# Talking a nanobody onto an XRE family transcriptional regulator

The target is an XRE family transcriptional regulator, possibly one domain of it.

Target sequence: MNKYVTQLLEAVRKKTGCDTSDAVRWLAEQAGVSERTAWYWKQQEKLRTATEKNLGRIAEKLKR

Starting nanobody, numbered straight along the chain: EVQLVESGGGLVQPGGSLRLSCAASGGTSSTWGDGWFRQAPGKEREFVAAIFPSSGRTAYADSVKGRFTISADNSKNTAYLQMNSLKPEDTAVYYCAKFDRDLYEDWGQGTLVTVSS

Everything here about structure or binding is computed; nothing has been measured.

## Step 1: W to L at position 32

We begin in CDR1, the binder's first loop. W32 lies against T16, C18, D22 and W26 of the target. The mutation swaps a broad aromatic ring for a smaller, greasy side chain.

With W to L at position 32, the predicted association of this binder with the target seems to deteriorate. The starting design stays the current lead. The model gives no dependable placement for L32, so its contacts can't be read. A likely reason is that leucine lacks the flat aromatic surface that tryptophan offers W26 and its neighbors.

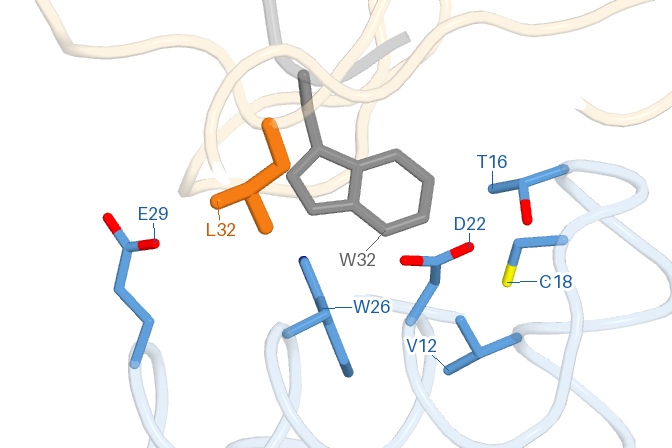
Close-up of W to L at position 32, with the old side chain in gray, the new one in orange and target residues V12, T16, C18, D22, W26 and E29 in blue. Throughout, dashed lines are the polar contacts of just the one model drawn; the text counts only contacts that most of the models share.

## Step 2: D to N at position 102

Now to CDR3, the third loop. D102 sits beside the target's K61 and forms a salt bridge with it. Asparagine is nearly the same size but carries no charge.

D to N at position 102 appears inconsequential for binding, as far as the prediction can tell, and the current lead stays put. N102 stays next to K61 and now hydrogen-bonds to it, while the binder's Y104 also comes to rest on K61. Perhaps these contacts make up for the lost charge pairing.

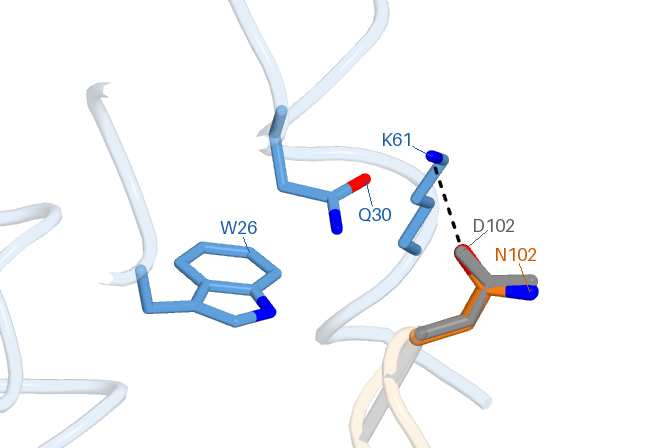
Close-up of D to N at position 102, with target residues W26, Q30 and K61.

## Step 3: E to P at position 105

At the far end of CDR3, E105 makes a salt bridge with the target's K15. Proline can't do that: it has no charge and a stiff ring.

Following E to P at position 105, this binder is predicted to bind the target more tightly. The mutation is carried forward. Yet P105 only grazes K15 and R64, so the contacts show a loss and don't explain the gain.

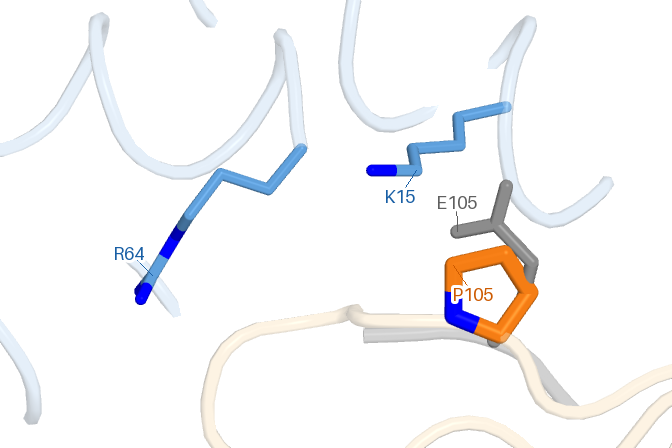
Close-up of E to P at position 105, with target residues K15 and R64.

## Step 4: F to H at position 52

In CDR2, the second loop, F52 rests on the target's C18. Histidine keeps a ring, but a smaller and more polar one.

With F to H at position 52, the modelled association with the target seems to deteriorate, and by a wide margin. The lead keeps F52. H52 has no reliable position in the model. One possible reading is that, in this version of the binder, the spot favors phenylalanine's greasier ring.

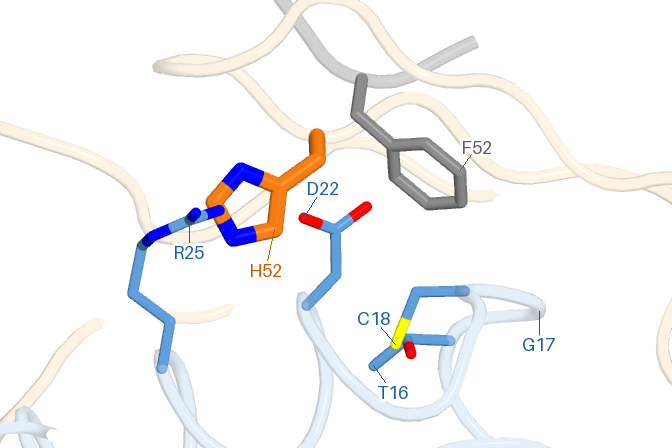
Close-up of F to H at position 52, with target residues T16, G17, C18, D22 and R25.

## Step 5: R to L at position 57

Also in CDR2, R57 lies along D19 and forms salt bridges with both D19 and D22 of the target. Leucine brings bulk without charge.

R to L at position 57 appears detrimental to binding in the prediction, so R57 stays. The model can't place L57 with confidence. The probable reason is simple: leucine can't pair with two acidic residues.

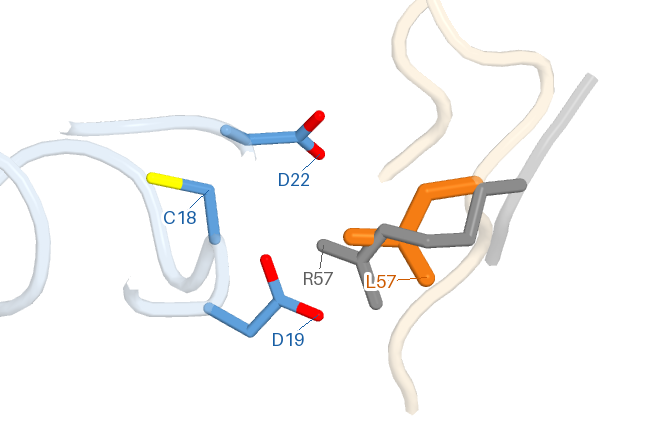
Close-up of R to L at position 57, with target residues C18, D19 and D22.

## Step 6: L to N at position 103

Back in CDR3, L103 nestles among V12, T16, W26 and L62 of the target, and its backbone hydrogen-bonds to K15. Asparagine is similar in size but polar.

Following L to N at position 103, this binder is expected to bind the target far less tightly. The lead is unchanged. The pose of N103 is too uncertain to interpret. Putting a polar group among mostly greasy neighbors probably costs more than it returns.

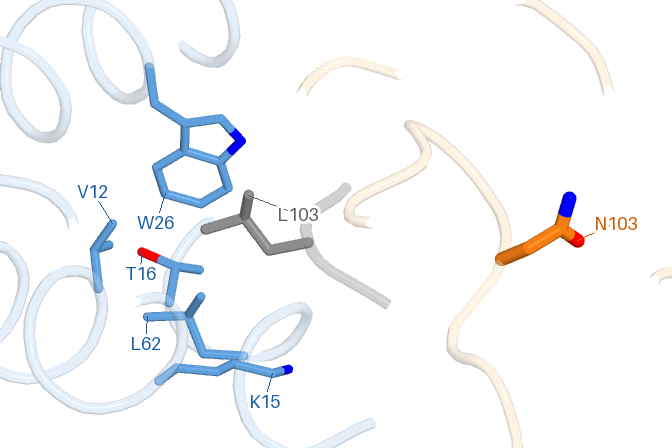
Close-up of L to N at position 103, the variant laid onto the earlier design's pose, with target residues V12, K15, T16, W26 and L62.

## Step 7: D to M at position 34

D34 is in CDR1, but it has no steady contact with the target. The mutation replaces an acid with a long, greasy side chain.

With D to M at position 34, the predicted association seems to improve, and M34 joins the current lead. M34 has no steady target contact either, so the interface offers no explanation. The effect may arise inside the binder, but nothing here shows that.

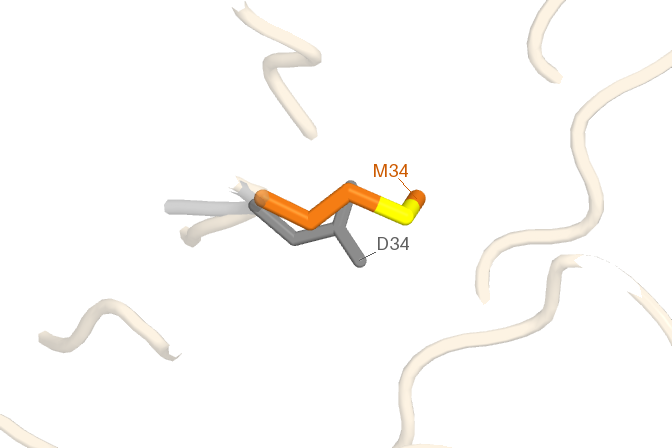
Close-up of D to M at position 34, where no target residue is close enough to be drawn.

## Step 8: W to F at position 32

We return to position 32, where W32 now touches T16, C18 and W26. Phenylalanine is smaller than tryptophan but still aromatic.

W to F at position 32 appears beneficial to binding in the model, and F32 is carried forward. It keeps all three contacts. Nearby in CDR2, F52 reaches G17, the backbone of S54 hydrogen-bonds to R25, and S55 hydrogen-bonds to D22. A smaller ring may let the neighboring loop settle closer, while leucine in step 1 gave up the aromatic ring altogether.

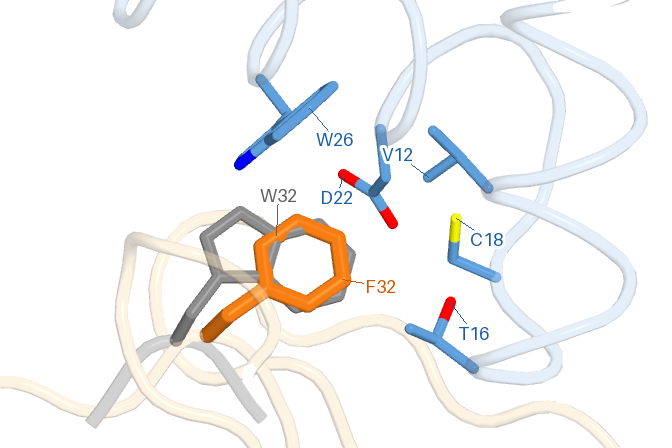
Close-up of W to F at position 32, with target residues V12, T16, C18, D22 and W26.

## Step 9: R to Y at position 57 and L to F at position 103

Two mutations arrive together. R57 has its salt bridges with D19 and D22, plus a hydrogen bond to S21. L103 has its greasy surroundings of V12, T16, W26 and L62, and its backbone bond to K15.

Following this pair, the binder is predicted to bind the target far less tightly, and the lead keeps R57 and L103. Neither new side chain is placed reliably. Tyrosine gives up the positive charge and phenylalanine adds bulk; either could hurt, and this step can't separate them.

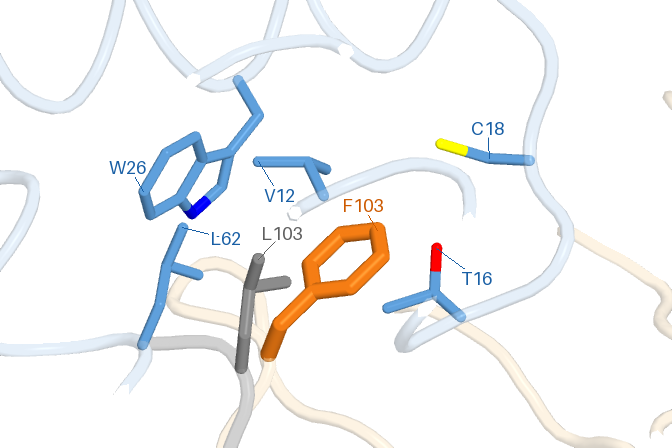
Close-up of L to F at position 103, the variant laid onto the earlier design's pose, with target residues V12, T16, C18, W26 and L62.

## Step 10: F to S at position 32 and Y to E at position 104

Another pair. F32 covers T16, C18 and W26. In CDR3, Y104 lies against K61 and R64 and hydrogen-bonds to R64.

With F to S at position 32 and Y to E at position 104, the computed association seems to deteriorate sharply. The lead stands. Neither replacement has a trustworthy pose. Serine removes the aromatic ring, a plausible cost, but the share owed to E104 remains unknown.

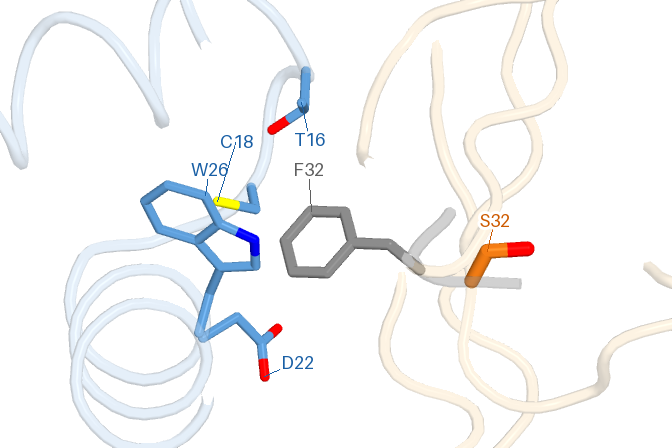
Close-up of F to S at position 32, with the variant laid onto the earlier design's pose and target residues T16, C18, D22 and W26.

## Step 11: A to L at position 50

A50, in CDR2, just brushes T16. Leucine extends the side chain and adds greasy surface.

A to L at position 50 appears detrimental to binding, according to the prediction, and A50 remains in the lead. L50 does gain a fuller contact with T16, and F47 joins it there. But F52 moves from T16 and G17 to D22, and the S54 backbone bond to R25 disappears. The added bulk may disturb its neighbors more than it helps.

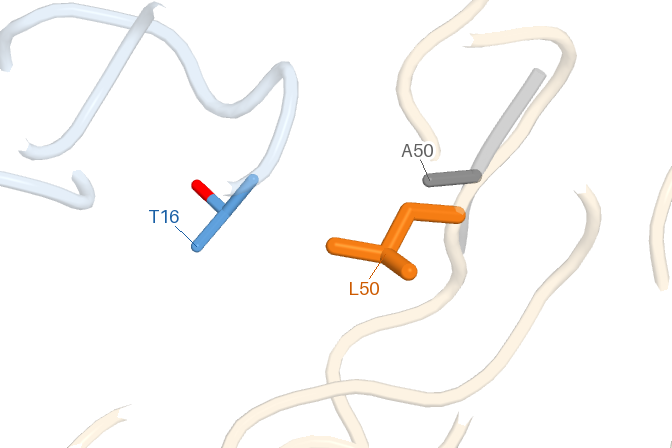
Close-up of A to L at position 50, with target residue T16.

## Step 12: L to F at position 103

Here is half of step 9 on its own. L103 still sits among V12, T16, W26 and L62, with its backbone bonded to K15.

Following L to F at position 103, this binder is modelled to bind the target much less tightly. L103 stays. F103 can't be placed with confidence. Since phenylalanine is also greasy, its larger size is the likelier problem.

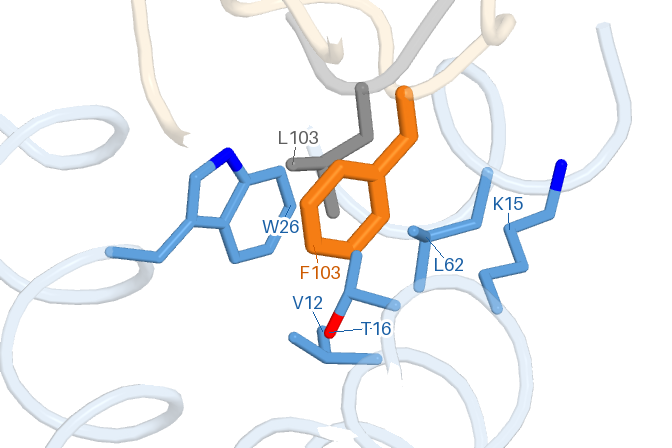
Close-up of L to F at position 103, with target residues V12, K15, T16, W26 and L62.

## Step 13: A to L at position 50 and Y to R at position 104

Leucine at position 50 comes back, now with a partner. A50 only skims T16, while Y104 rests on K61 and R64 and hydrogen-bonds to R64.

With this pair, the predicted association seems to improve, and both mutations enter the lead. L50 covers T16 and C18, and F37 reaches T16. F52 trades T16, G17 and C18 for D22. R104 stays against R64 despite the like charges. Step 11 found L50 alone unfavorable, so the gain depends on having R104 as well, though the contacts don't show why.

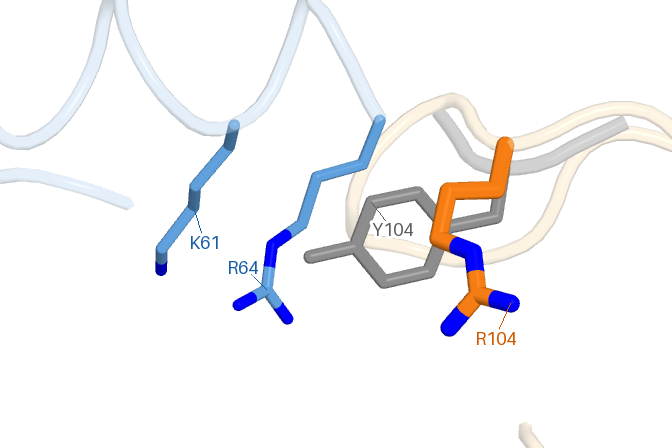
Close-up of Y to R at position 104, with target residues K61 and R64.

## Step 14: F to H at position 52

This is the mutation from step 4, in a changed binder. F52 now lies against D22 instead of C18.

F to H at position 52 appears beneficial to binding this time, by the model's estimate, and H52 is carried forward. It stays on D22 and adds a hydrogen bond, which phenylalanine's side chain can't make. There is a price: R57 loses its salt bridge with D19 and lies against the like-charged R25. The new polar contact probably helps, but no step isolates which earlier change made histidine welcome.

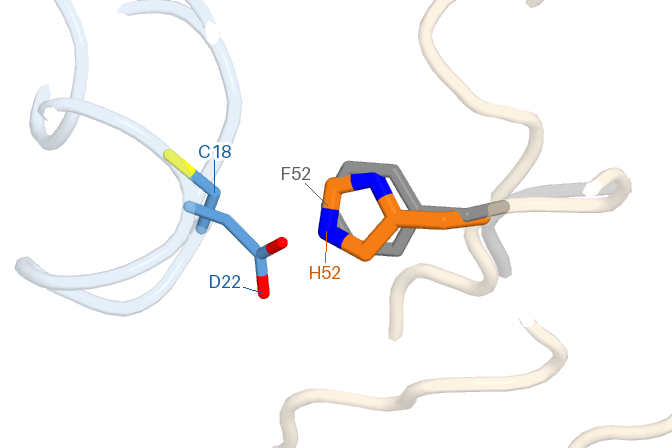
Close-up of F to H at position 52, with target residues C18 and D22.

## Step 15: L to F at position 103

The same question goes to the updated lead. L103 has kept its contacts with V12, T16, W26 and L62, and its backbone bond to K15.

Following L to F at position 103, this binder is again expected to bind the target far less tightly, so L103 remains. F103 has no dependable pose. Excess size is still the simplest inference.

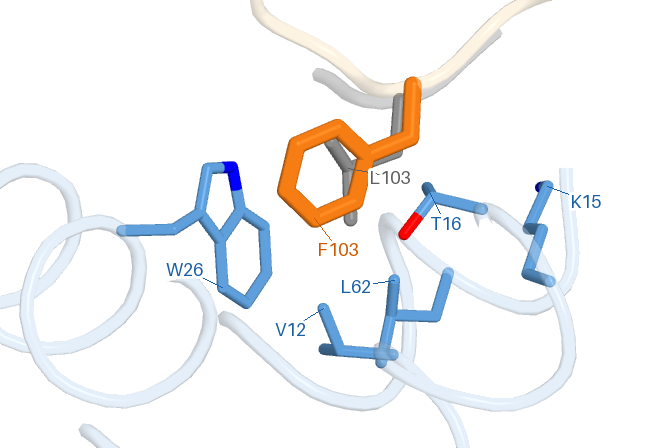
Close-up of L to F at position 103 in the updated lead, with target residues V12, K15, T16, W26 and L62.

## Step 16: R to Q at position 104

R104 rests against the target's R64, positive beside positive. Glutamine is polar but neutral.

With R to Q at position 104, the predicted association seems to hold, and the lead keeps R104. Q104 stays on R64, and its side chain hydrogen-bonds to the backbone of K61 and R64. Relieving the like charges might be expected to help, but the prediction shows no clear benefit.

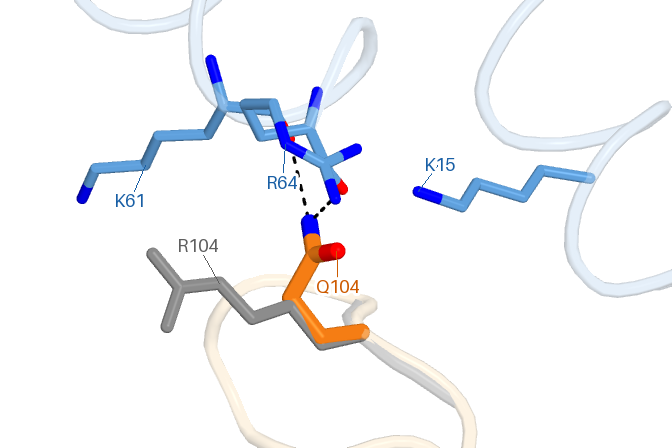
Close-up of R to Q at position 104, with target residues K15, K61 and R64.

## Step 17: F to Y at position 32 and L to A at position 50

F32 covers T16, C18 and W26; L50 covers T16 and C18. One mutation adds a hydroxyl group, and the other trims a side chain back.

F to Y at position 32 with L to A at position 50 appears strongly detrimental to binding in the prediction. The lead is unchanged. Y32 keeps its contacts and its side chain hydrogen-bonds to the backbone of D22. A50 touches only G17. H52 gains C18 but loses its hydrogen bond to D22, F47 leaves T16, and R57 leaves R25. Lost greasy surface at position 50 may contribute, but the two effects can't be separated.

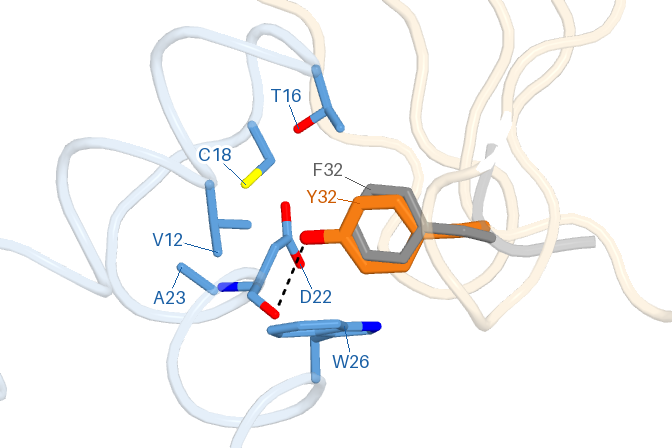
Close-up of F to Y at position 32, with target residues V12, T16, C18, D22, A23 and W26.

## Step 18: A to N at position 59 and L to D at position 103

A59, in CDR2, lightly meets G17, C18 and D19. L103 is in its usual greasy setting, with its backbone bonded to K15.

Following this pair, the binder is predicted to bind the target far less tightly, and neither mutation is kept. Both new side chains lack a clear pose. A charge among greasy neighbors is a likely cost, though N59 may also contribute.

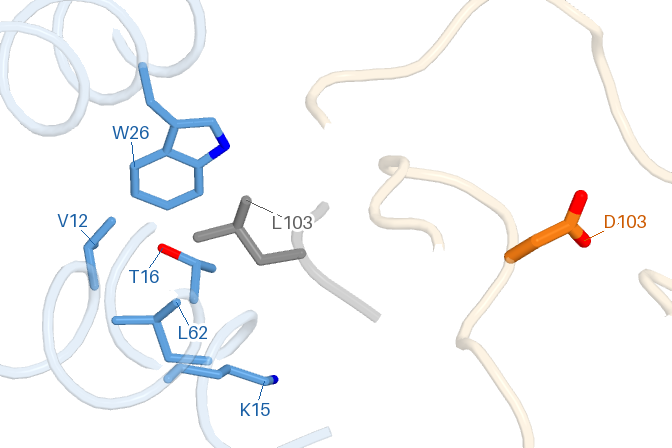
Close-up of L to D at position 103, the variant laid onto the earlier design's pose, with target residues V12, K15, T16, W26 and L62.

## Where the binder ends up

The best design is the lead from step 14, with F32, M34, L50, H52, R104 and P105. It is predicted to bind far more tightly than the starting design.

Final binder sequence: EVQLVESGGGLVQPGGSLRLSCAASGGTSSTFGMGWFRQAPGKEREFVALIHPSSGRTAYADSVKGRFTISADNSKNTAYLQMNSLKPEDTAVYYCAKFDRDLRPDWGQGTLVTVSS

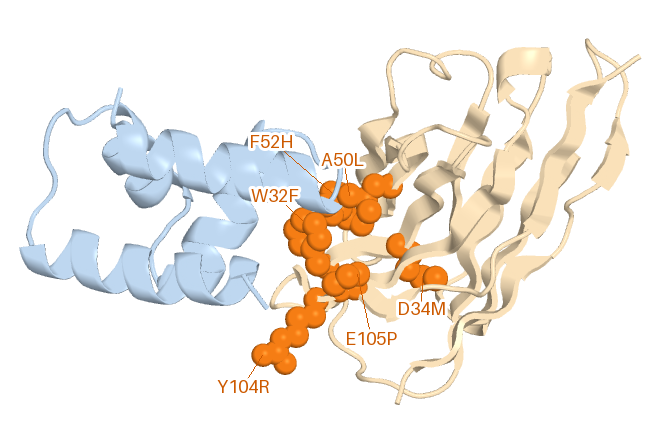
The whole final complex, with the target in pale blue, the binder in pale orange and the side chains that differ from the start shown as orange spheres.

## What this target wants from a binder

The predictions favor leucine at position 103, set among V12, T16, W26 and L62. Avoid phenylalanine, which fails even alone, and asparagine; aspartate also looks poor, though it was tried only alongside N59.

At position 32, they favor an aromatic ring over T16, C18 and W26, with phenylalanine ahead of tryptophan and leucine worse. Serine and tyrosine came only in losing pairs, so their own effects are unsettled.

At position 57, keep arginine's positive charge near D22. Leucine is worse, and tyrosine was never tested alone.

Positions 50 and 52 depend on context. Leucine at 50 is favored alongside R104, not with Y104. Histidine at 52 is favored beside D22 in the later binder, not in the earlier one.

Near K61 and R64, position 102 accepts aspartate or asparagine, and position 104 accepts arginine or glutamine. Proline at 105 and methionine at 34 are favored for reasons the contacts don't reveal. F99, against K15 and T16, and R101, paired with E29, also belong to the final interface, but neither was varied, so their importance remains an open question.